Client: The target is a VOC domain-containing protein from Cyanobacteriota.

Target sequence: MNFIRFEHINLACKNLNDSKKFYQTLFPEWYVRADGVYNGRHWMHLGNHQFYLALNDENEQERVHSAYENIGINHVGFIILDGDAMKKILEDAGIEYYTMSAPETKHRIYVNDPDGNEIELVEYNQDYALK

Starting minibinder: MTEKFIVELYEQSGDDSLTVTAEVTIKNGLATVEVLDVENTTDGDPTNDVKRMIQKLMKVLRALR

Structure prediction before any mutation:
Amino acid sequence: MNFIRFEHINLACKNLNDSKKFYQTLFPEWYVRADGVYNGRHWMHLGNHQFYLALNDENEQERVHSAYENIGINHVGFIILDGDAMKKILEDAGIEYYTMSAPETKHRIYVNDPDGNEIELVEYNQDYALK
Amino acid sequence: MTEKFIVELYEQSGDDSLTVTAEVTIKNGLATVEVLDVENTTDGDPTNDVKRMIQKLMKVLRALR
């Protein structure tokens, strides 16, 4: 099997600092792996040892994609340990979210980042395994 | 202060329809939404259409802040 793991996603951001604040609110353990400036644009890798977001500051542009309405990425999913704690984090930070139910999950939470990317946060039931 | 509403979202395309029942909770100006029920007239999986409808609801609720 040649595949090892999913390593990163590259995102264009209206405001890189807003994106950093948002993702570190959801995932306080995430840290800046690297950052810099290339061709006048700030960039940052934000994540942990195994996964990161490659954030690129594109403050001159506007989003033209709408999830579920245009061809492209609809959402990005993350497994979390504690959906009740995540809901409290979101509510304390003033971040709106919606939820859906599924038999295999204890929590399935959806939130938009500052640029309108939908983030899915899933706590699976303890005996569940992806197959 | 906490307010709760049940909303029904409806979409029709030709003879096909999709109805989503959701509970909106507004607590200190913050809106959260829970999908309670989904009814559609087709055998297909409506999940992406439900999410599209909820995203539109979230935009409306945000605009009322």

Consultant: Every structure and binding outcome here comes from prediction, not measurement.

Client: Where does L30G/K51Y/R65K land relative to the starting design?

Consultant: Below it, by prediction. Gly30 gives up leucine's packing against target Glu91 and Gly94 through Glu96. In the binder's helix, Tyr51 gains a hydrogen bond to target Arg108 but loses lysine's salt bridge to Glu120. Lys65 still pairs with target Glu96, so the other substitutions are likelier causes.

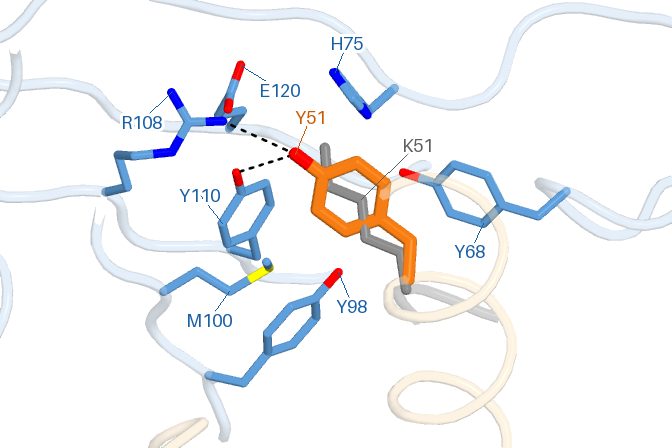
K51Y near target Arg108, Tyr110 and Glu120, with the old side chain gray, the new orange and target residues blue. These views use one predicted model apiece and draw its polar contacts as dashes; the text goes by what most predictions agree on, which may be fewer bonds.

Client: How would binding shift with A31T/V33L/M58V?

Consultant: It is predicted to weaken. Binder strand residue 33 keeps its backbone hydrogen bonds, and Thr31 meets target Glu96. However, the shorter Val58 loses methionine's packing along target Glu96 to Tyr98, a plausible cost.

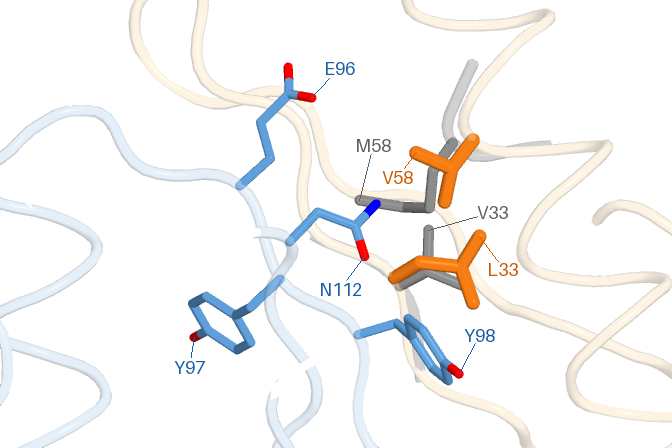
V33L and M58V beside target Glu96, Tyr97 and Tyr98.

Client: Is T32S/K51H/L64A affinity-enhancing, affinity-reducing or neutral?

Consultant: Neutral in the prediction, so the start remains the working design. Binder His51 trades polar links to target Tyr110 and Glu120 for hydrogen bonds to Tyr68 and Tyr98, perhaps an even exchange. Ser32 still rests against target Tyr97, and position 64 makes no lasting contact.

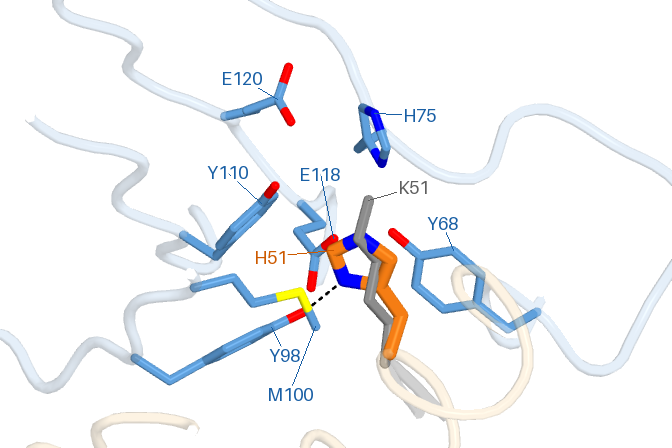
K51H among target Tyr68, Tyr98 and Tyr110.

Client: Where does L30N/K51T/R65Y land against the working design?

Consultant: Far below it, as modelled. Asn30 retains only target Gly94, Thr51 loses target Met100 and Glu120, and Tyr65 drops the salt bridge to target Glu96. Packing and charge pairing suffer together, so no single substitution takes the blame.

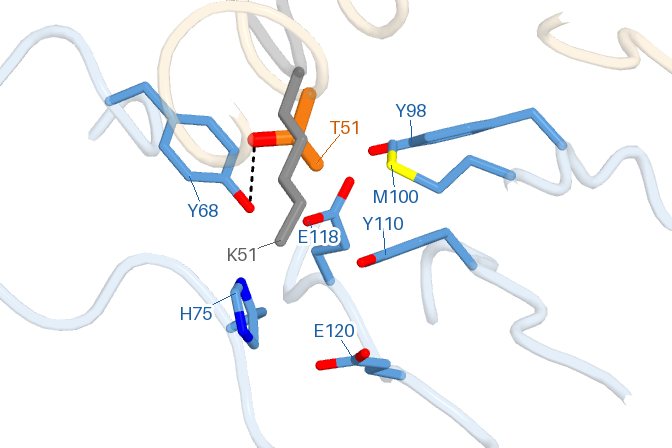
K51T with target Tyr68, Met100 and Glu120.

Client: What would K51H/Q55R/K56R do to binding?

Consultant: It is predicted to strengthen, and this becomes the working design. Binder His51 again bonds to target Tyr68 and Tyr98. Arg55 lies against both rings and forms a salt bridge with target Glu118, while Arg56 pairs with target Glu69. Since K51H appeared in a neutral trial, the arginines may supply the gain, though neither is isolated.

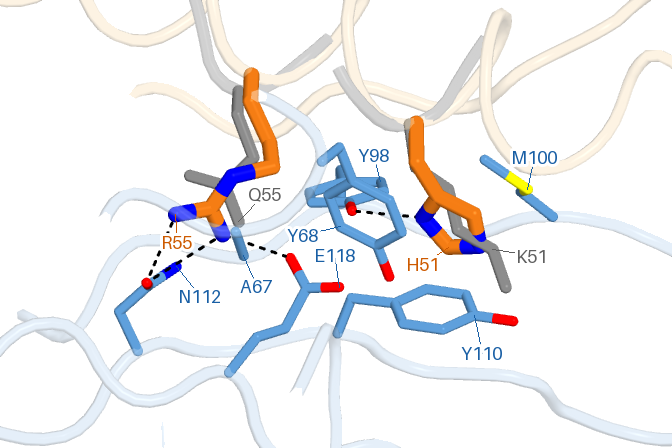
K51H and Q55R with target Tyr68, Tyr98 and Glu118.

Client: How would you classify E34L/H51W/K59E?

Consultant: As strongly reducing predicted affinity. Binder Trp51 reaches target His75 and bonds to Tyr110, but forfeits the hydrogen bonds to Tyr68 and Tyr98. Its bulk may fit poorly. Leu34 and Glu59 make little or no contact, although added negative charge could be unwelcome near this acidic surface.

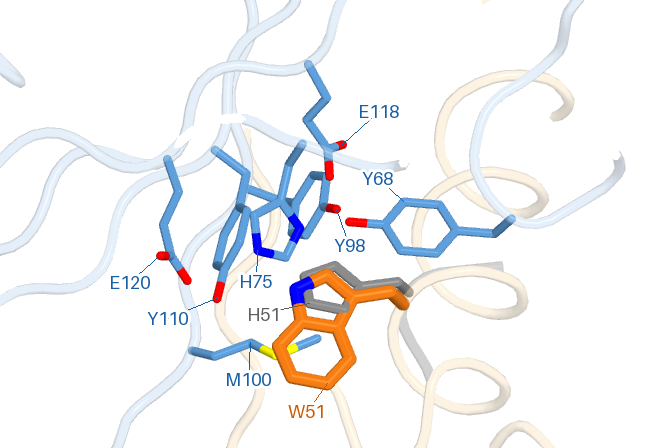
H51W among target Tyr68, His75, Tyr98 and Tyr110.

Client: Where does A31L/V35M/R62H fall?

Consultant: On par in the prediction, so it isn't kept. Met35 preserves valine's backbone bond to target Thr99 and its packing with Met100. Binder Leu31 leans on target Glu96, where His62 replaces a salt bridge with a hydrogen bond.

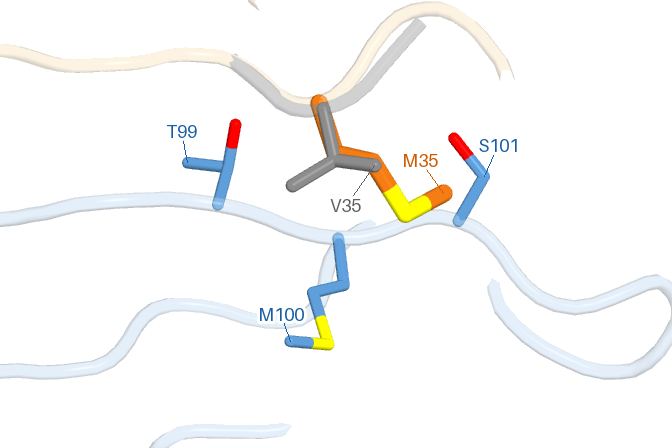
V35M beside target Thr99, Met100 and Ser101.

Client: How would binding respond to V35W/H51M/R65Y?

Consultant: It is expected to weaken sharply. Binder Met51 lacks histidine's hydrogen bonds, and Tyr65 again abandons target Glu96. Trp35 keeps its strand contacts, but binder residues 50 and 51 both lose touch with target Met100.

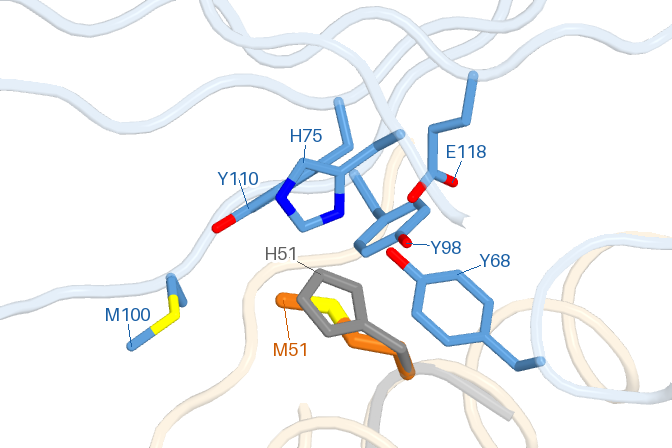
H51M with target Tyr68, Tyr98 and Met100.

Client: Which class does V35N/R52H/R62E belong in?

Consultant: Strongly affinity-reducing, by prediction. Binder His52 loses target Tyr68, and the salt bridges from binder positions 56 and 62 disappear, suggesting that the helix needs its positive charge. Asn35 keeps valine's contacts but puts a polar group against the target's hydrophobic Met100.

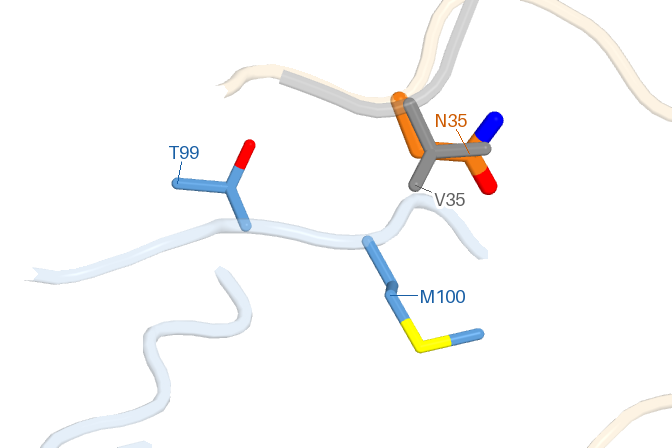
V35N beside target Thr99 and Met100.

Client: Where does H51I/I54A/R62D land?

Consultant: Far below the working design, as computed. Ile51 preserves packing without the hydrogen bonds, Ala54 offers target Tyr98 less surface, and Asp62 sets a negative charge beside target Glu96. Each could contribute.

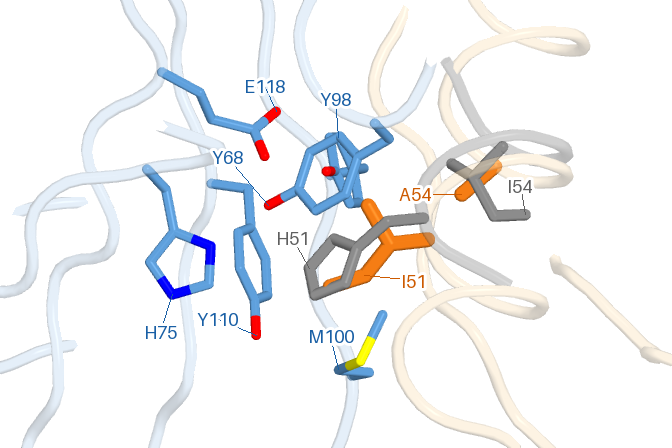
H51I and I54A near target Tyr68, Tyr98 and Tyr110.

Client: How would binding shift with M1G/T32S/R62K?

Consultant: It is predicted to strengthen, making this the working design. Position 1 has no lasting contact, Ser32 stays against target Tyr97, and Lys62 loses the salt bridge to target Glu96. Binder Ala31 gains a backbone hydrogen bond to that glutamate, but so do some losing variants, so the contacts leave the gain unexplained.

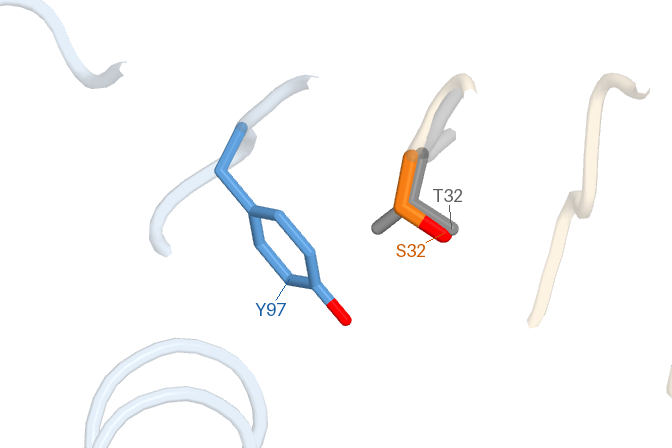
T32S against target Tyr97.

Client: How does Y10T/L30V/D49S classify?

Consultant: Neutral for predicted affinity, and it isn't carried forward. Val30 covers target Gly94 and Glu96 as leucine does, while binder positions 10 and 49 stay clear of the target.

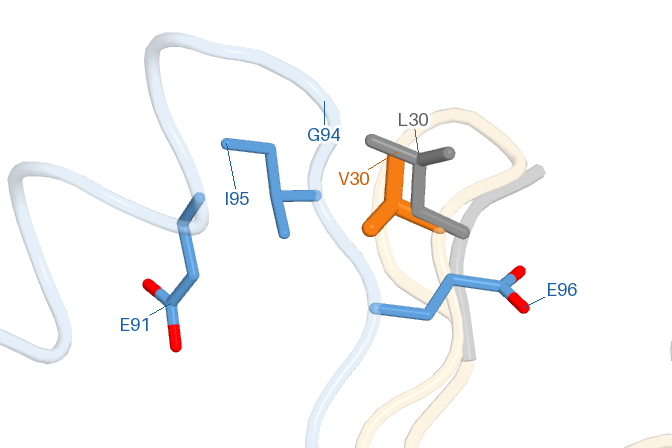
L30V near target Gly94 and Glu96.

Client: Where does L30V/D49T/M58F stand?

Consultant: Level in the prediction, so the working design stays. Phe58 keeps methionine's contacts and adds target Tyr98 without evident benefit. Binder Val30 packs as before, and Thr49 has no stable partner.

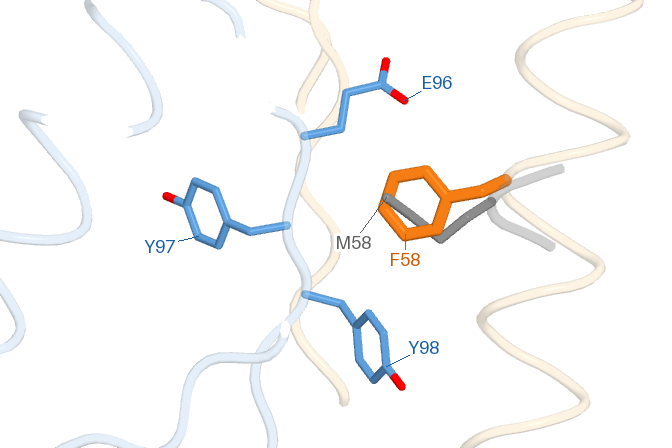
M58F along target Glu96, Tyr97 and Tyr98.

Client: What happens to binding with A31R/S32L/V33R?

Consultant: It is expected to weaken greatly. Both new strand arginines pair with target Glu96, and Leu32 reaches target Glu91. Yet binder Arg52 loses its salt bridge to target Glu69, and Met58 leaves target Tyr97. Larger strand residues may disturb how the helix sits.

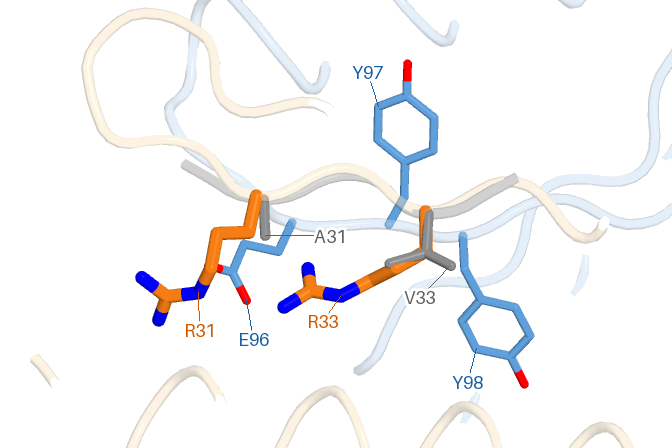
V33R and A31R beside target Glu96, Tyr97 and Tyr98.

Client: Does G1M/T41N/R55K enhance affinity, reduce it or neither?

Consultant: It reduces predicted affinity. Lys55 keeps arginine's partners, including target Asn112 and Glu118, and binder loop positions 1 and 41 have none. Arginine's flat, branched tip might fit better, but the contacts don't settle it.

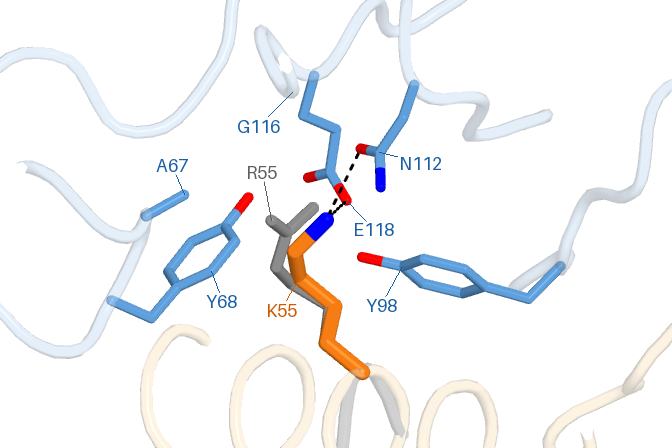
R55K with target Tyr68, Tyr98, Asn112 and Glu118.

Client: Where does E34Q/N48K/R65M land?

Consultant: Below the working design, as modelled. Met65 cannot form arginine's salt bridge with target Glu96, and binder Ala31 loses its bond there too. Lys48 still meets target Tyr68, but binder Arg52 lets go of that tyrosine. Gln34, like the glutamate before it, only grazes target Thr99.

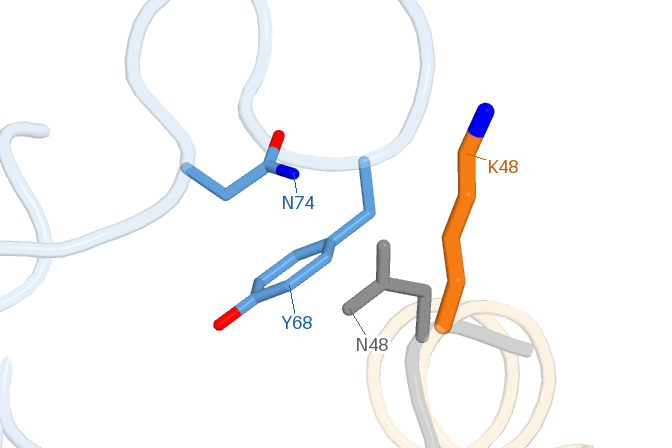
N48K near target Tyr68 and Asn74.

Client: How would binding shift with Q12R/S17T/L30V?

Consultant: No shift is predicted, and the working design stands. Binder positions 12 and 17 lie outside the interface, and Val30 again preserves leucine's contacts.

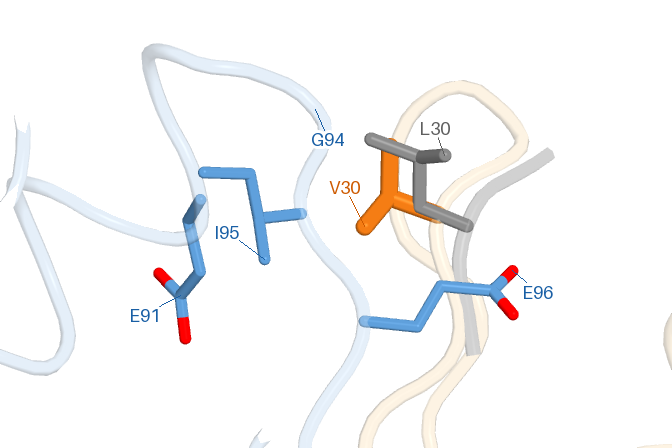
L30V with target Glu91, Gly94, Ile95 and Glu96.

Client: Which design is best overall?

Consultant: The one carrying M1G/T32S/K51H/Q55R/K56R/R62K. It is predicted to bind far better than the start, with a confidently modelled interface.

Final sequence: GTEKFIVELYEQSGDDSLTVTAEVTIKNGLASVEVLDVENTTDGDPTNDVHRMIRRLMKVLKALR

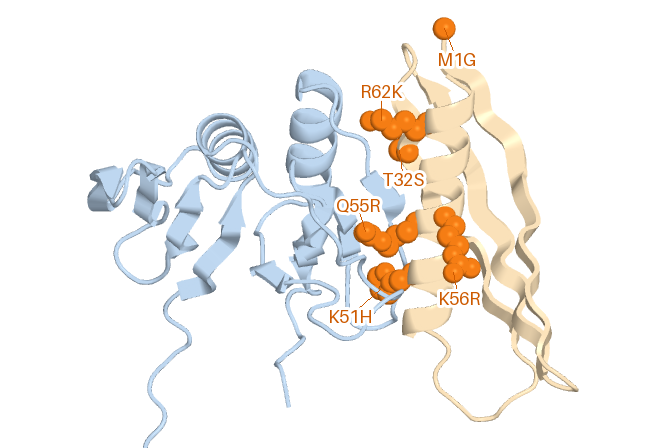
The final complex, with the target pale blue, the binder pale orange and side chains that differ from the start as orange spheres.

Client: What does this target want from a binder?

Consultant: The predictions favor a strand and a helix working together. Binder strand positions 33 and 35 pair through their backbones with target Tyr97 and Thr99. Valine serves at both, with leucine or valine at 30 and small residues at 31 and 32.

On the helix, they favor histidine at 51, packed among the target's tyrosines and bonded to Tyr68 and Tyr98, supported by hydrophobic Val50, Ile54 and methionine or phenylalanine at 58. Binder arginines match the target's acids: 52 and 56 with Glu69, 55 with Glu118, and terminal 65 with Glu96. A salt bridge from binder position 62 appears dispensable.

They disfavor acids at 62, removing the positive charge at 65, glycine or asparagine at 30, valine at 58, bulky residues across 31 to 33, and hydrophobic replacements for His51. Because every trial combines substitutions, these preferences remain inferences.